Minibinder variants against ribosomal RNA small subunit methyltransferase G

The target is ribosomal RNA small subunit methyltransferase G from Parvibacter caecicola. The site is a mostly helical surface that mixes nonpolar and charged side chains, and a 66-residue minibinder meets it with its second and third helices.

Target sequence: MLELDKSDQLIDAYLAYILEANQRINLTRITDLDTAKILHVEDSLVPLQDIISAPEGLYGDMGTGGGFPGVPIAVKSGRKAVLIDSVKKKVNVVQEGVDSLGLSNQIDTYGGRIEELAKERKGAFAVLTARAVTQLVSLIELASPLLKIGGQLICYKAQTEQSEIDLALKVCPKVGMKLIKDYSTVLSDGNTLRRIFVFEKVSPAQLKLPRKIGAAQHNPLS

Starting binder: MIEEFLKLLKIIAEIWDELTPAEKRIVNYFLKKLGKASEEEFEKYLQLFDFILERFLERIKERRKQ

In silico complex, binder last:
């Protein structure tokens, strides 16, 4: 259908914009369009049904980088989105691409730390994504104060040690989160493993969140 | 293919002064890719370039109405 074709074309156009920007700043090691469509676009869309099924409301992409998974998910889901990264140079590139493609009414950017955003926008998000940011235990702590009750965090991982999963599960009650999905797939290149963890915010956190900037990553809860 | 490419060049010339710096960079990117492309790659890049220019034209038309 023409509308589905336009969403795919918008995402491919955004990808081309990022590949151009990558020549000037190092956003990704991937320079080939066909490879980038798999490793950035297809990969981004693996949990699309989980995002569509999540509660209504604002979408956020934690550590969006070049705008992945943020832009493909926002375009395909139709959600209003905030793409979050602490590296302002990356945020500026993402914003330029969004503006150039006429997506500014739907997609905003935030150039700052997740902890700072959480103080400004406590409980504002219905769904969050995080790809290539940090370990699961840190992600659930960072996401918790941003999520409304019933909201969901979707984590993109590759090969993930059971000890990492176990630590996150131990910490979940402290931050008011619960693991509700854990599944894997291999991308169309036949070689790239994508594992998806979905956490739900089921209650208020048992401690004051966010903690000091950097604590979630450098001194995770246990 | 060449006829479609020449049409896009005409469009670019007509709207160049209304493109943002970011849009001009992406136009130049595609012109370089098309200049180096194999026959198969040429069609891929040309189709995407046409779509991108349509988006630029839509933005410019919307701005002109305001």
């Amino acid at each position: 259908m023409l509308e589905l074709d336009k969403s795919d074309q918008l995402i491919d156009a955004y990808l081309a914009y990022i590949l151009e920007a990558n020549q000037r700043i190092n956003l990704t090691r991937i320079t080939d369009l066909d490879t980038a469509k798999i490793l950035h676009v297809e990969d981004s869309l693996v949990p699309l049904q989980d995002i569509i099924s999540a509660p209504e409301g604002l979408y956020g992409d934690m550590g969006t980088g070049g705008g992945f998974p943020g832009v493909p998910i926002a375009v395909k889901s139709g959600r209003k989105a905030v793409l979050i990264d602490s590296v302002k140079k990356k945020v500026n590139v993402v914003q330029e691409g969004v503006d150039s493609l006429g997506l500014s009414n739907q997609i905003d950017t935030y150039g700052g730390r997740i902890e700072e955003l959480a103080k400004e926008r406590k409980g504002a998000f219905a769904v969050l994504t995080a790809r290539a940011v940090t370990q699961l235990v840190s992600l659930i702590e960072l996401a918790s104060p941003l999520l409304k009750i019933g909201g969901q965090l979707i984590c993109y991982k590759a090969q993930t040690e059971q000890s990492e999963i176990d630590l996150a599960l131990k910490v979940c009650p402290k931050v008011g989160m619960k693991l509700i999905k854990d599944y894997s797939t291999v991308l169309s290149d036949g070689n790239t493993l994508r594992r998806i963890f979905v956490f739900e915010k089921v209650s208020p956190a048992q401690l004051k969140l966010p903690r000091k900037i950097g604590a979630a990553q450098h001194n995770p809860l246990s | 293919m060449i006829e479609e490419f020449l049409k896009l060049l005409k469009i670019i010339a007509e709207i160049w002064d209304e493109l943002t710096p970011a849009e001009k960079r992406i136009v130049n990117y595609f012109l370089k890719k098309l200049g180096k492309a194999s026959e198969e790659e040429f069609e891929k890049y040309l189709q995407l370039f046409d779509f991108i220019l349509e988006r630029f034209l839509e933005r410019i038309k919307e701005r002109r109405k305001q």

All structures and outcomes below are model-based predictions, and none has been tested experimentally. Each variant is built on and compared with the parent, the best design up to that point.

Variant 1. If R25Y is applied to the binder, predicted binding goes down. Binder Arg25, in helix 2, lies against target Glu20 and Arg24 and forms a salt bridge with target Glu96. Tyrosine keeps the first two contacts but loses the bridge, and binder Arg55 leaves target Leu10. The lost charge pair or the bulky ring may be responsible. Arg25 stays.

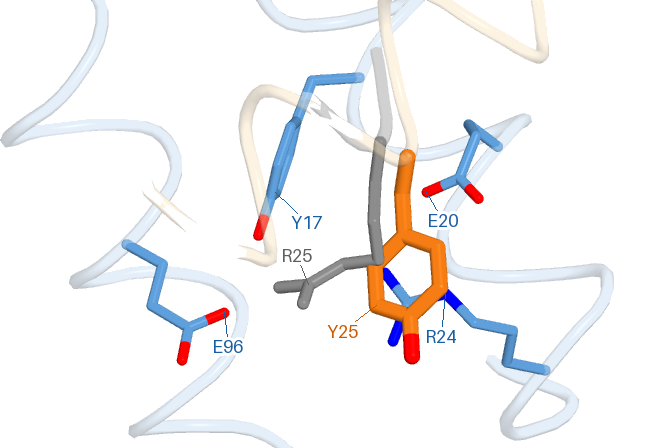
R25Y beside target Tyr17, Glu20, Arg24 and Glu96, with the old side chain gray, the new one orange and target residues blue. In every panel, a dashed line is a polar contact in that particular model; the text follows the consensus of the predictions, so the two can differ.

Variant 2. The I26L, E54S form of the binder is predicted to grip the target more tightly. In helix 2, Ile26 contacts target Tyr17 and Glu20, whereas Leu26 keeps only Tyr17. Position 54, in helix 3, has no stable contact before or after. The contacts do not explain the gain, although leucine generally suits a helix better than isoleucine. Both mutations enter the parent.

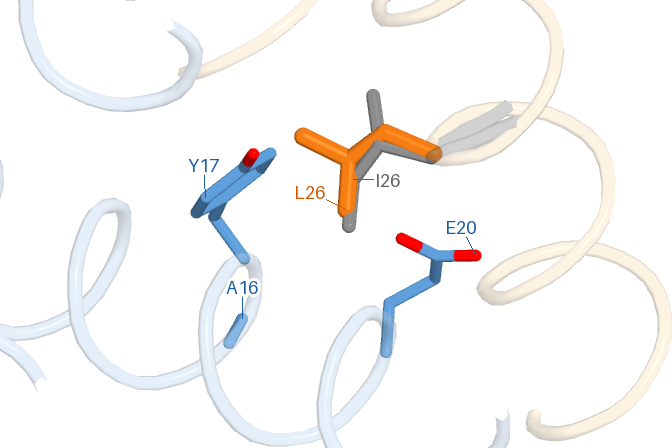
I26L with target Ala16, Tyr17 and Glu20.

Variant 3. With R25K, L26Y, Y29N and K44R, the predicted hold on the target loosens sharply. No reliable bound arrangement emerges. The mutations disturb both salt bridges, to target Glu96 and Asp34, and replace binder Tyr29, whose ring covers target Leu19, Glu20 and Gln23. Asparagine is probably too small for that role, but no single cause is isolated. The parent is kept.

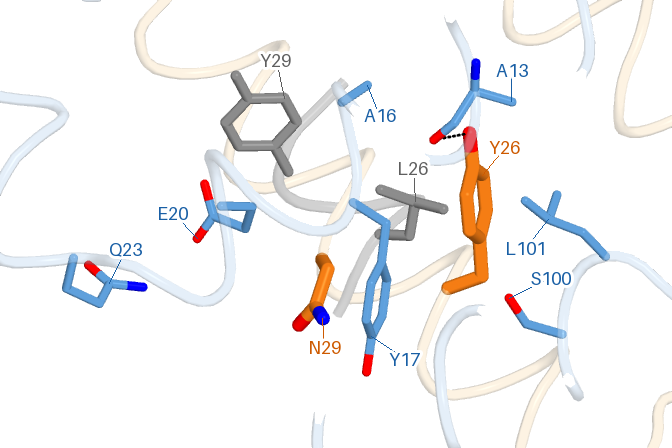
L26Y and Y29N near target Ala16, Tyr17, Glu20 and Gln23.

Variant 4. A22G leaves predicted target engagement comparable to the parent's. Binder Ala22, in helix 2, rests on target Glu96, while glycine only grazes target Tyr17. Binder Tyr29 loses target Leu19, but binder Glu23 gains a hydrogen bond to target Ser100 and binder Arg55 reaches target Leu101. These shifts may cancel, and Ala22 is retained.

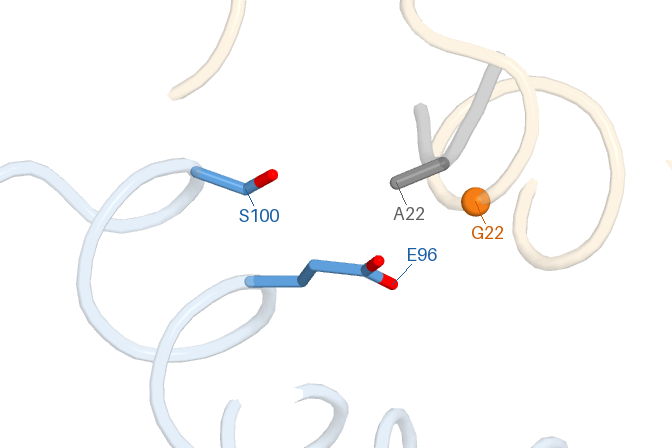
A22G with target Glu96 and Ser100.

Variant 5. There is reason to expect that R25N with R59V makes binding stronger. Asn25 gives up the bridge to target Glu96 but also removes a positive charge from beside target Arg24. In helix 3, Arg59 has no lasting contact, whereas Val59 lightly brushes target Asp99 through Gly102. Binder Glu23 gains a hydrogen bond to target Ser100, and binder Arg55 meets target Leu101. Neither mutation can be credited alone, and both are carried forward.

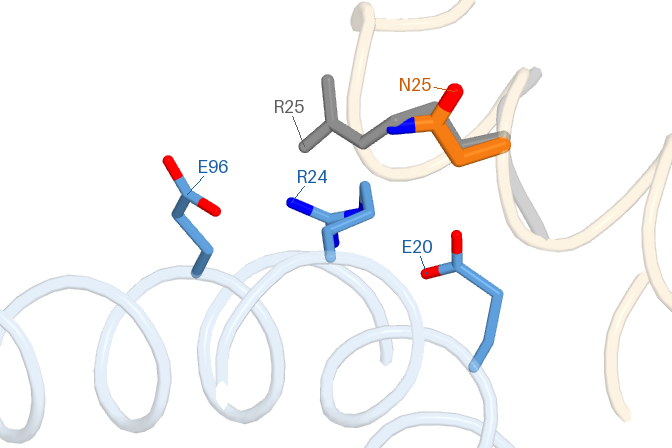
R25N with target Glu20, Arg24 and Glu96.

Variant 6. Swapping in F51I is predicted to leave a much weaker binder. Phe51, in helix 3, spreads across target Gln9, Leu10 and Ala13, but the shorter isoleucine reaches only Gln9. Binder Leu48 also shifts from target Ala13 to Ala16. The likely cost is that nonpolar Leu10 and Ala13 lose cover with nothing to replace it. The parent stands.

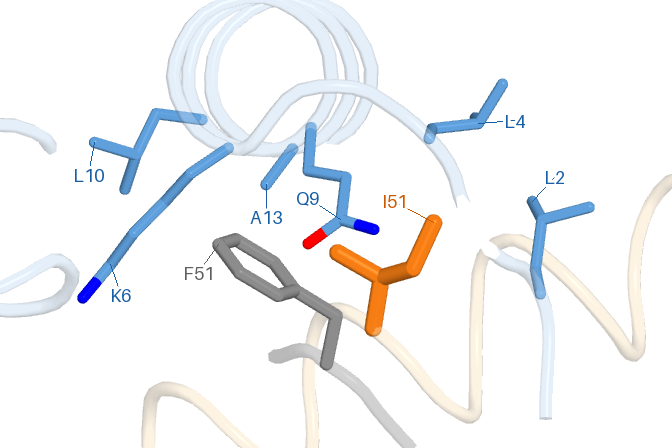
F51I with target Lys6, Gln9, Leu10 and Ala13.

Variant 7. If F56M is applied, predicted binding falls. Phe56, in helix 3, sits against target Ser100, which methionine scarcely reaches, and the hydrogen bond from binder Glu23 to that serine disappears. A rigid ring may support this edge of the interface better than a flexible chain. Phe56 stays.

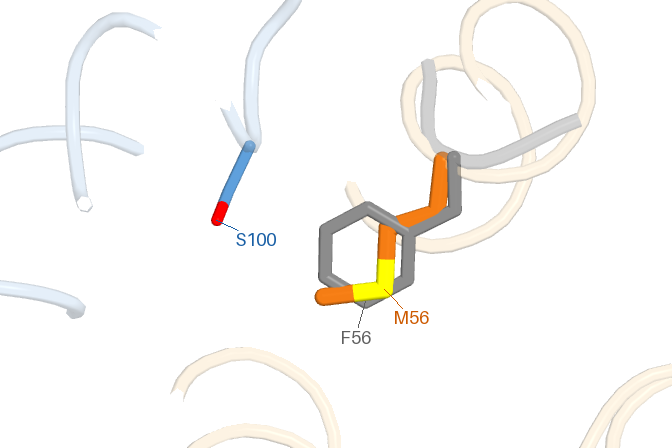
F56M with target Ser100.

Variant 8. The E23Q form is predicted to grip the target more tightly. Binder Glu23, in helix 2, touches and hydrogen-bonds to target Ser100. Gln23 keeps the contact but bonds to the serine's backbone. A neutral amide can donate to a backbone carbonyl, which a carboxylate cannot, and it avoids negative charge near target Glu96. Either could account for the gain. Gln23 joins the parent.

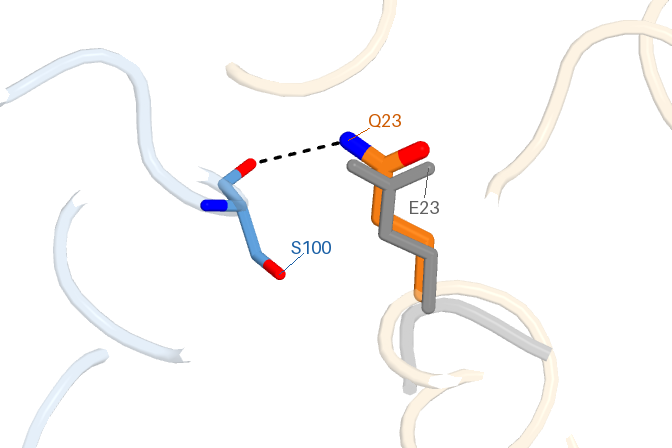
E23Q with target Ser100.

Variant 9. With K24Q and F51I, the modelled hold loosens. Binder position 24, in helix 2, makes no consistent contact as either residue. Phe51 here covers target Lys6, Gln9, Leu10 and Ala13, and isoleucine again keeps only Gln9. The uncovered patch is the probable cause, as in variant 6. Neither mutation is kept.

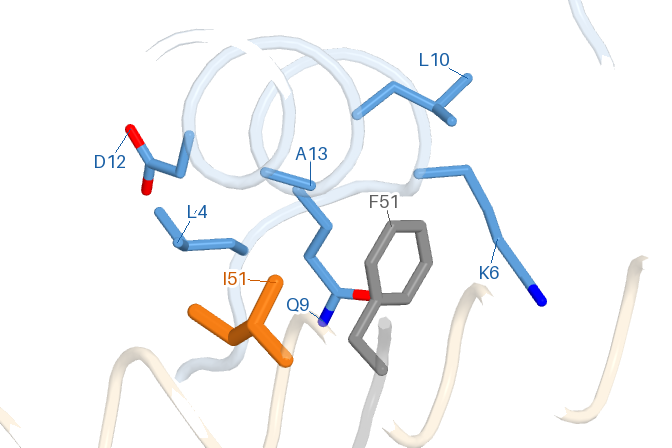
F51I with target Lys6, Gln9, Leu10, Asp12 and Ala13.

Variant 10. Under A22S with L26F, predicted engagement is greatly reduced relative to the parent. Ser22 hydrogen-bonds to target Glu96, and Phe26 adds target Ala16 to the Tyr17 and Glu20 contacts that leucine makes in this parent. However, binder Phe30 loses Ala16, Tyr29 loses target Leu19, and Gln23 trades its backbone bond for another hydrogen bond to target Ser100. The larger ring may displace its neighbours, although the serine's share is unknown. The parent is unchanged.

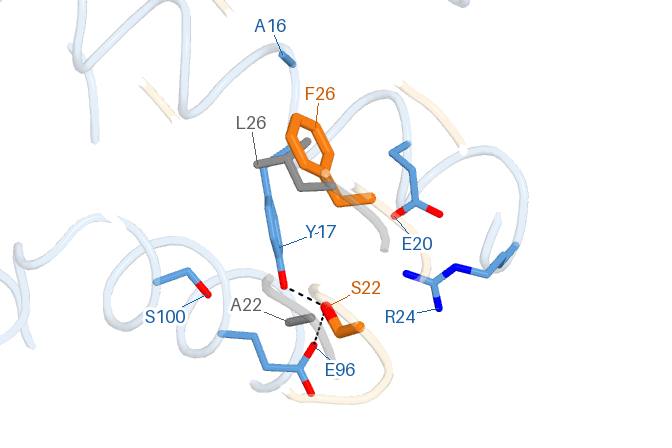
L26F and A22S with target Ala16, Tyr17, Glu20 and Glu96.

Variant 11. There is reason to expect that A22V, F30T, F51M and F56V together make binding weaker. Val22 adds target Tyr17 to its Glu96 contact, but three aromatic rings are lost. Thr30, in helix 2, no longer reaches target Ala16, Met51 keeps only target Gln9 and Leu10, and Val56 hardly meets target Ser100. Binder Leu26 and Leu48 move onto Ala16, apparently without making up the loss. The set is dropped.

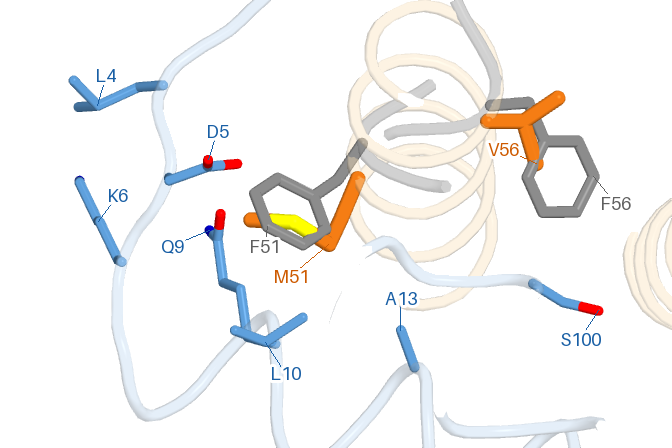
F51M and F56V with target Lys6, Gln9, Leu10, Ala13 and Ser100.

Variant 12. Swapping in L26E, Y29N, L48Y and F56H is expected to leave a far weaker binder. The complex cannot be placed with confidence. Glu26 would bring negative charge toward target Glu20, and Tyr48 could crowd target Asp12 and Ala13, where leucine sits in the parent. The rings of binder Tyr29 and Phe56 are also replaced, so any of the four may contribute. None is adopted.

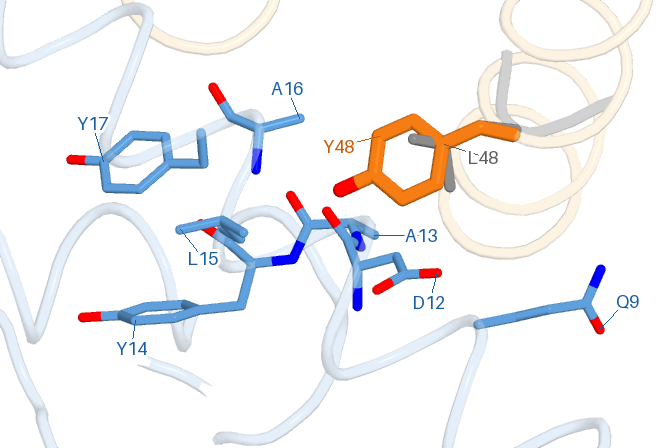
L48Y laid onto the parent's pose, near target Asp12, Ala13 and Ala16.

Variant 13. If N25E is applied, computed binding goes down. Binder Asn25 only skims target Glu20 and Arg24. Glutamate might in principle pair with Arg24, but it lies close to Glu20 instead, so repulsion is the likely explanation. Asn25 remains in the parent.

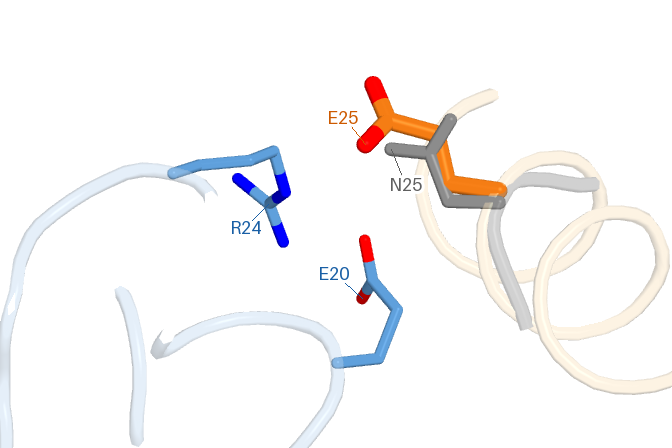
N25E with target Glu20 and Arg24.

Variant 14. The N25R, F51I, I52V, R55V form is predicted to grip more tightly. Arg25 restores the bridge to target Glu96, despite nearby target Arg24. Ile51 again reaches only target Gln9, and Val52 keeps target Ala13. In helix 3, Val55 gives up arginine's hydrogen bonds to the backbone of target Leu101 and Gly102, but removes a like charge near target Lys6 and covers target Gln9, Leu10, Ala13 and Leu101. It thus takes over surface that Phe51 vacates, which may explain why isoleucine is now tolerated. Binder Leu26 and Leu48 also gain target Ala16, while Phe56 leaves target Ser100. All four mutations are carried forward, with none isolated as the cause.

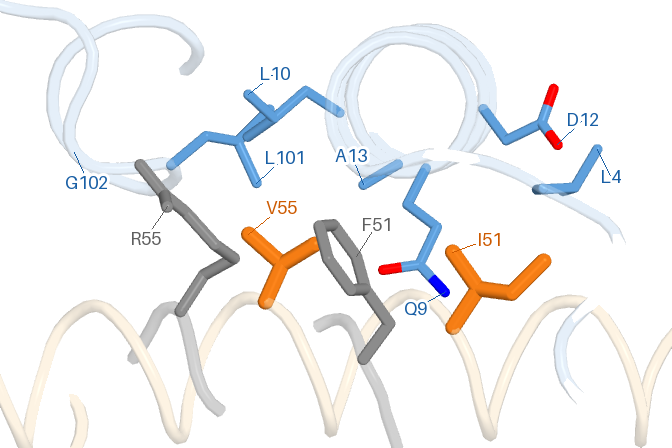
R55V and F51I with target Gln9, Leu10, Ala13 and Leu101.

Variant 15. With R25V, L26M, V55E and F56E, the predicted hold loosens greatly. No dependable binding mode is found. Val25 cannot bridge to target Glu96, Met26 alters the packing on target Tyr17, and two glutamates replace nonpolar residues facing target Leu10 and Leu101. Burying those charges is plausibly costly, but the effects cannot be separated. The parent is kept.

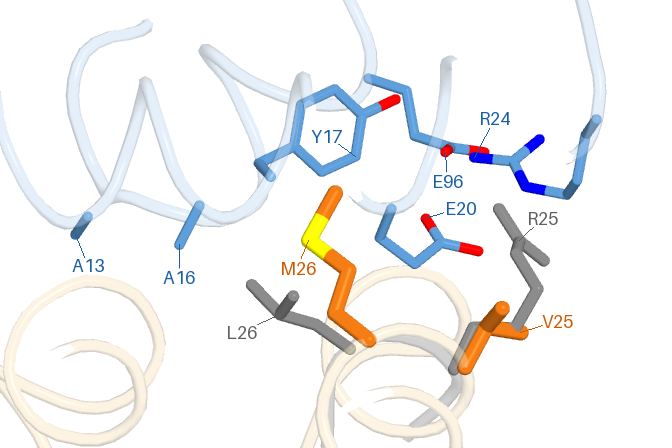
L26M and R25V laid onto the parent's pose, near target Ala16, Tyr17, Glu20, Arg24 and Glu96.

Variant 14 is the best design overall, with a confidently modelled interface and far stronger predicted binding than the start. It carries E23Q, I26L, F51I, I52V, E54S, R55V and R59V.

Final binder: MIEEFLKLLKIIAEIWDELTPAQKRLVNYFLKKLGKASEEEFEKYLQLFDIVLSVFLEVIKERRKQ

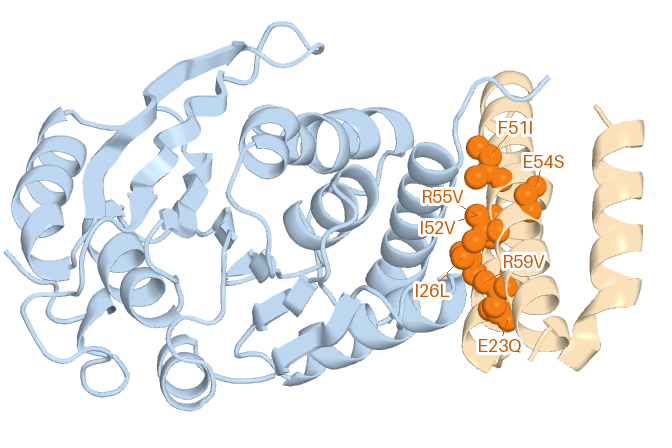
The final complex, with the target pale blue, the binder pale orange and side chains that differ from the start as orange spheres.

The predictions favor continuous nonpolar cover of target Leu10, Ala13 and Leu101. Binder Phe51 covers the first two, and isoleucine there fares well only in a set that includes Val55. Leu48, Val52, Phe56 and Val59 complete this face. Along helix 2, the predictions favor a medium aliphatic residue at 26 against target Tyr17, a small one at 22, and a neutral amide at 23 for the backbone of target Ser100. The best design also keeps rings at 29 and 30, Tyr45 on target Leu33, and salt bridges from Lys44 to target Asp34 and Arg25 to target Glu96, although the latter appears dispensable.

The predictions disfavor tyrosine or glutamate at binder position 25, replacing Phe56, and shrinking residue 51 without compensation. Rings at 26, asparagine at 29 and acidic residues on the nonpolar face also warrant caution, though they appear only in combination with other mutations.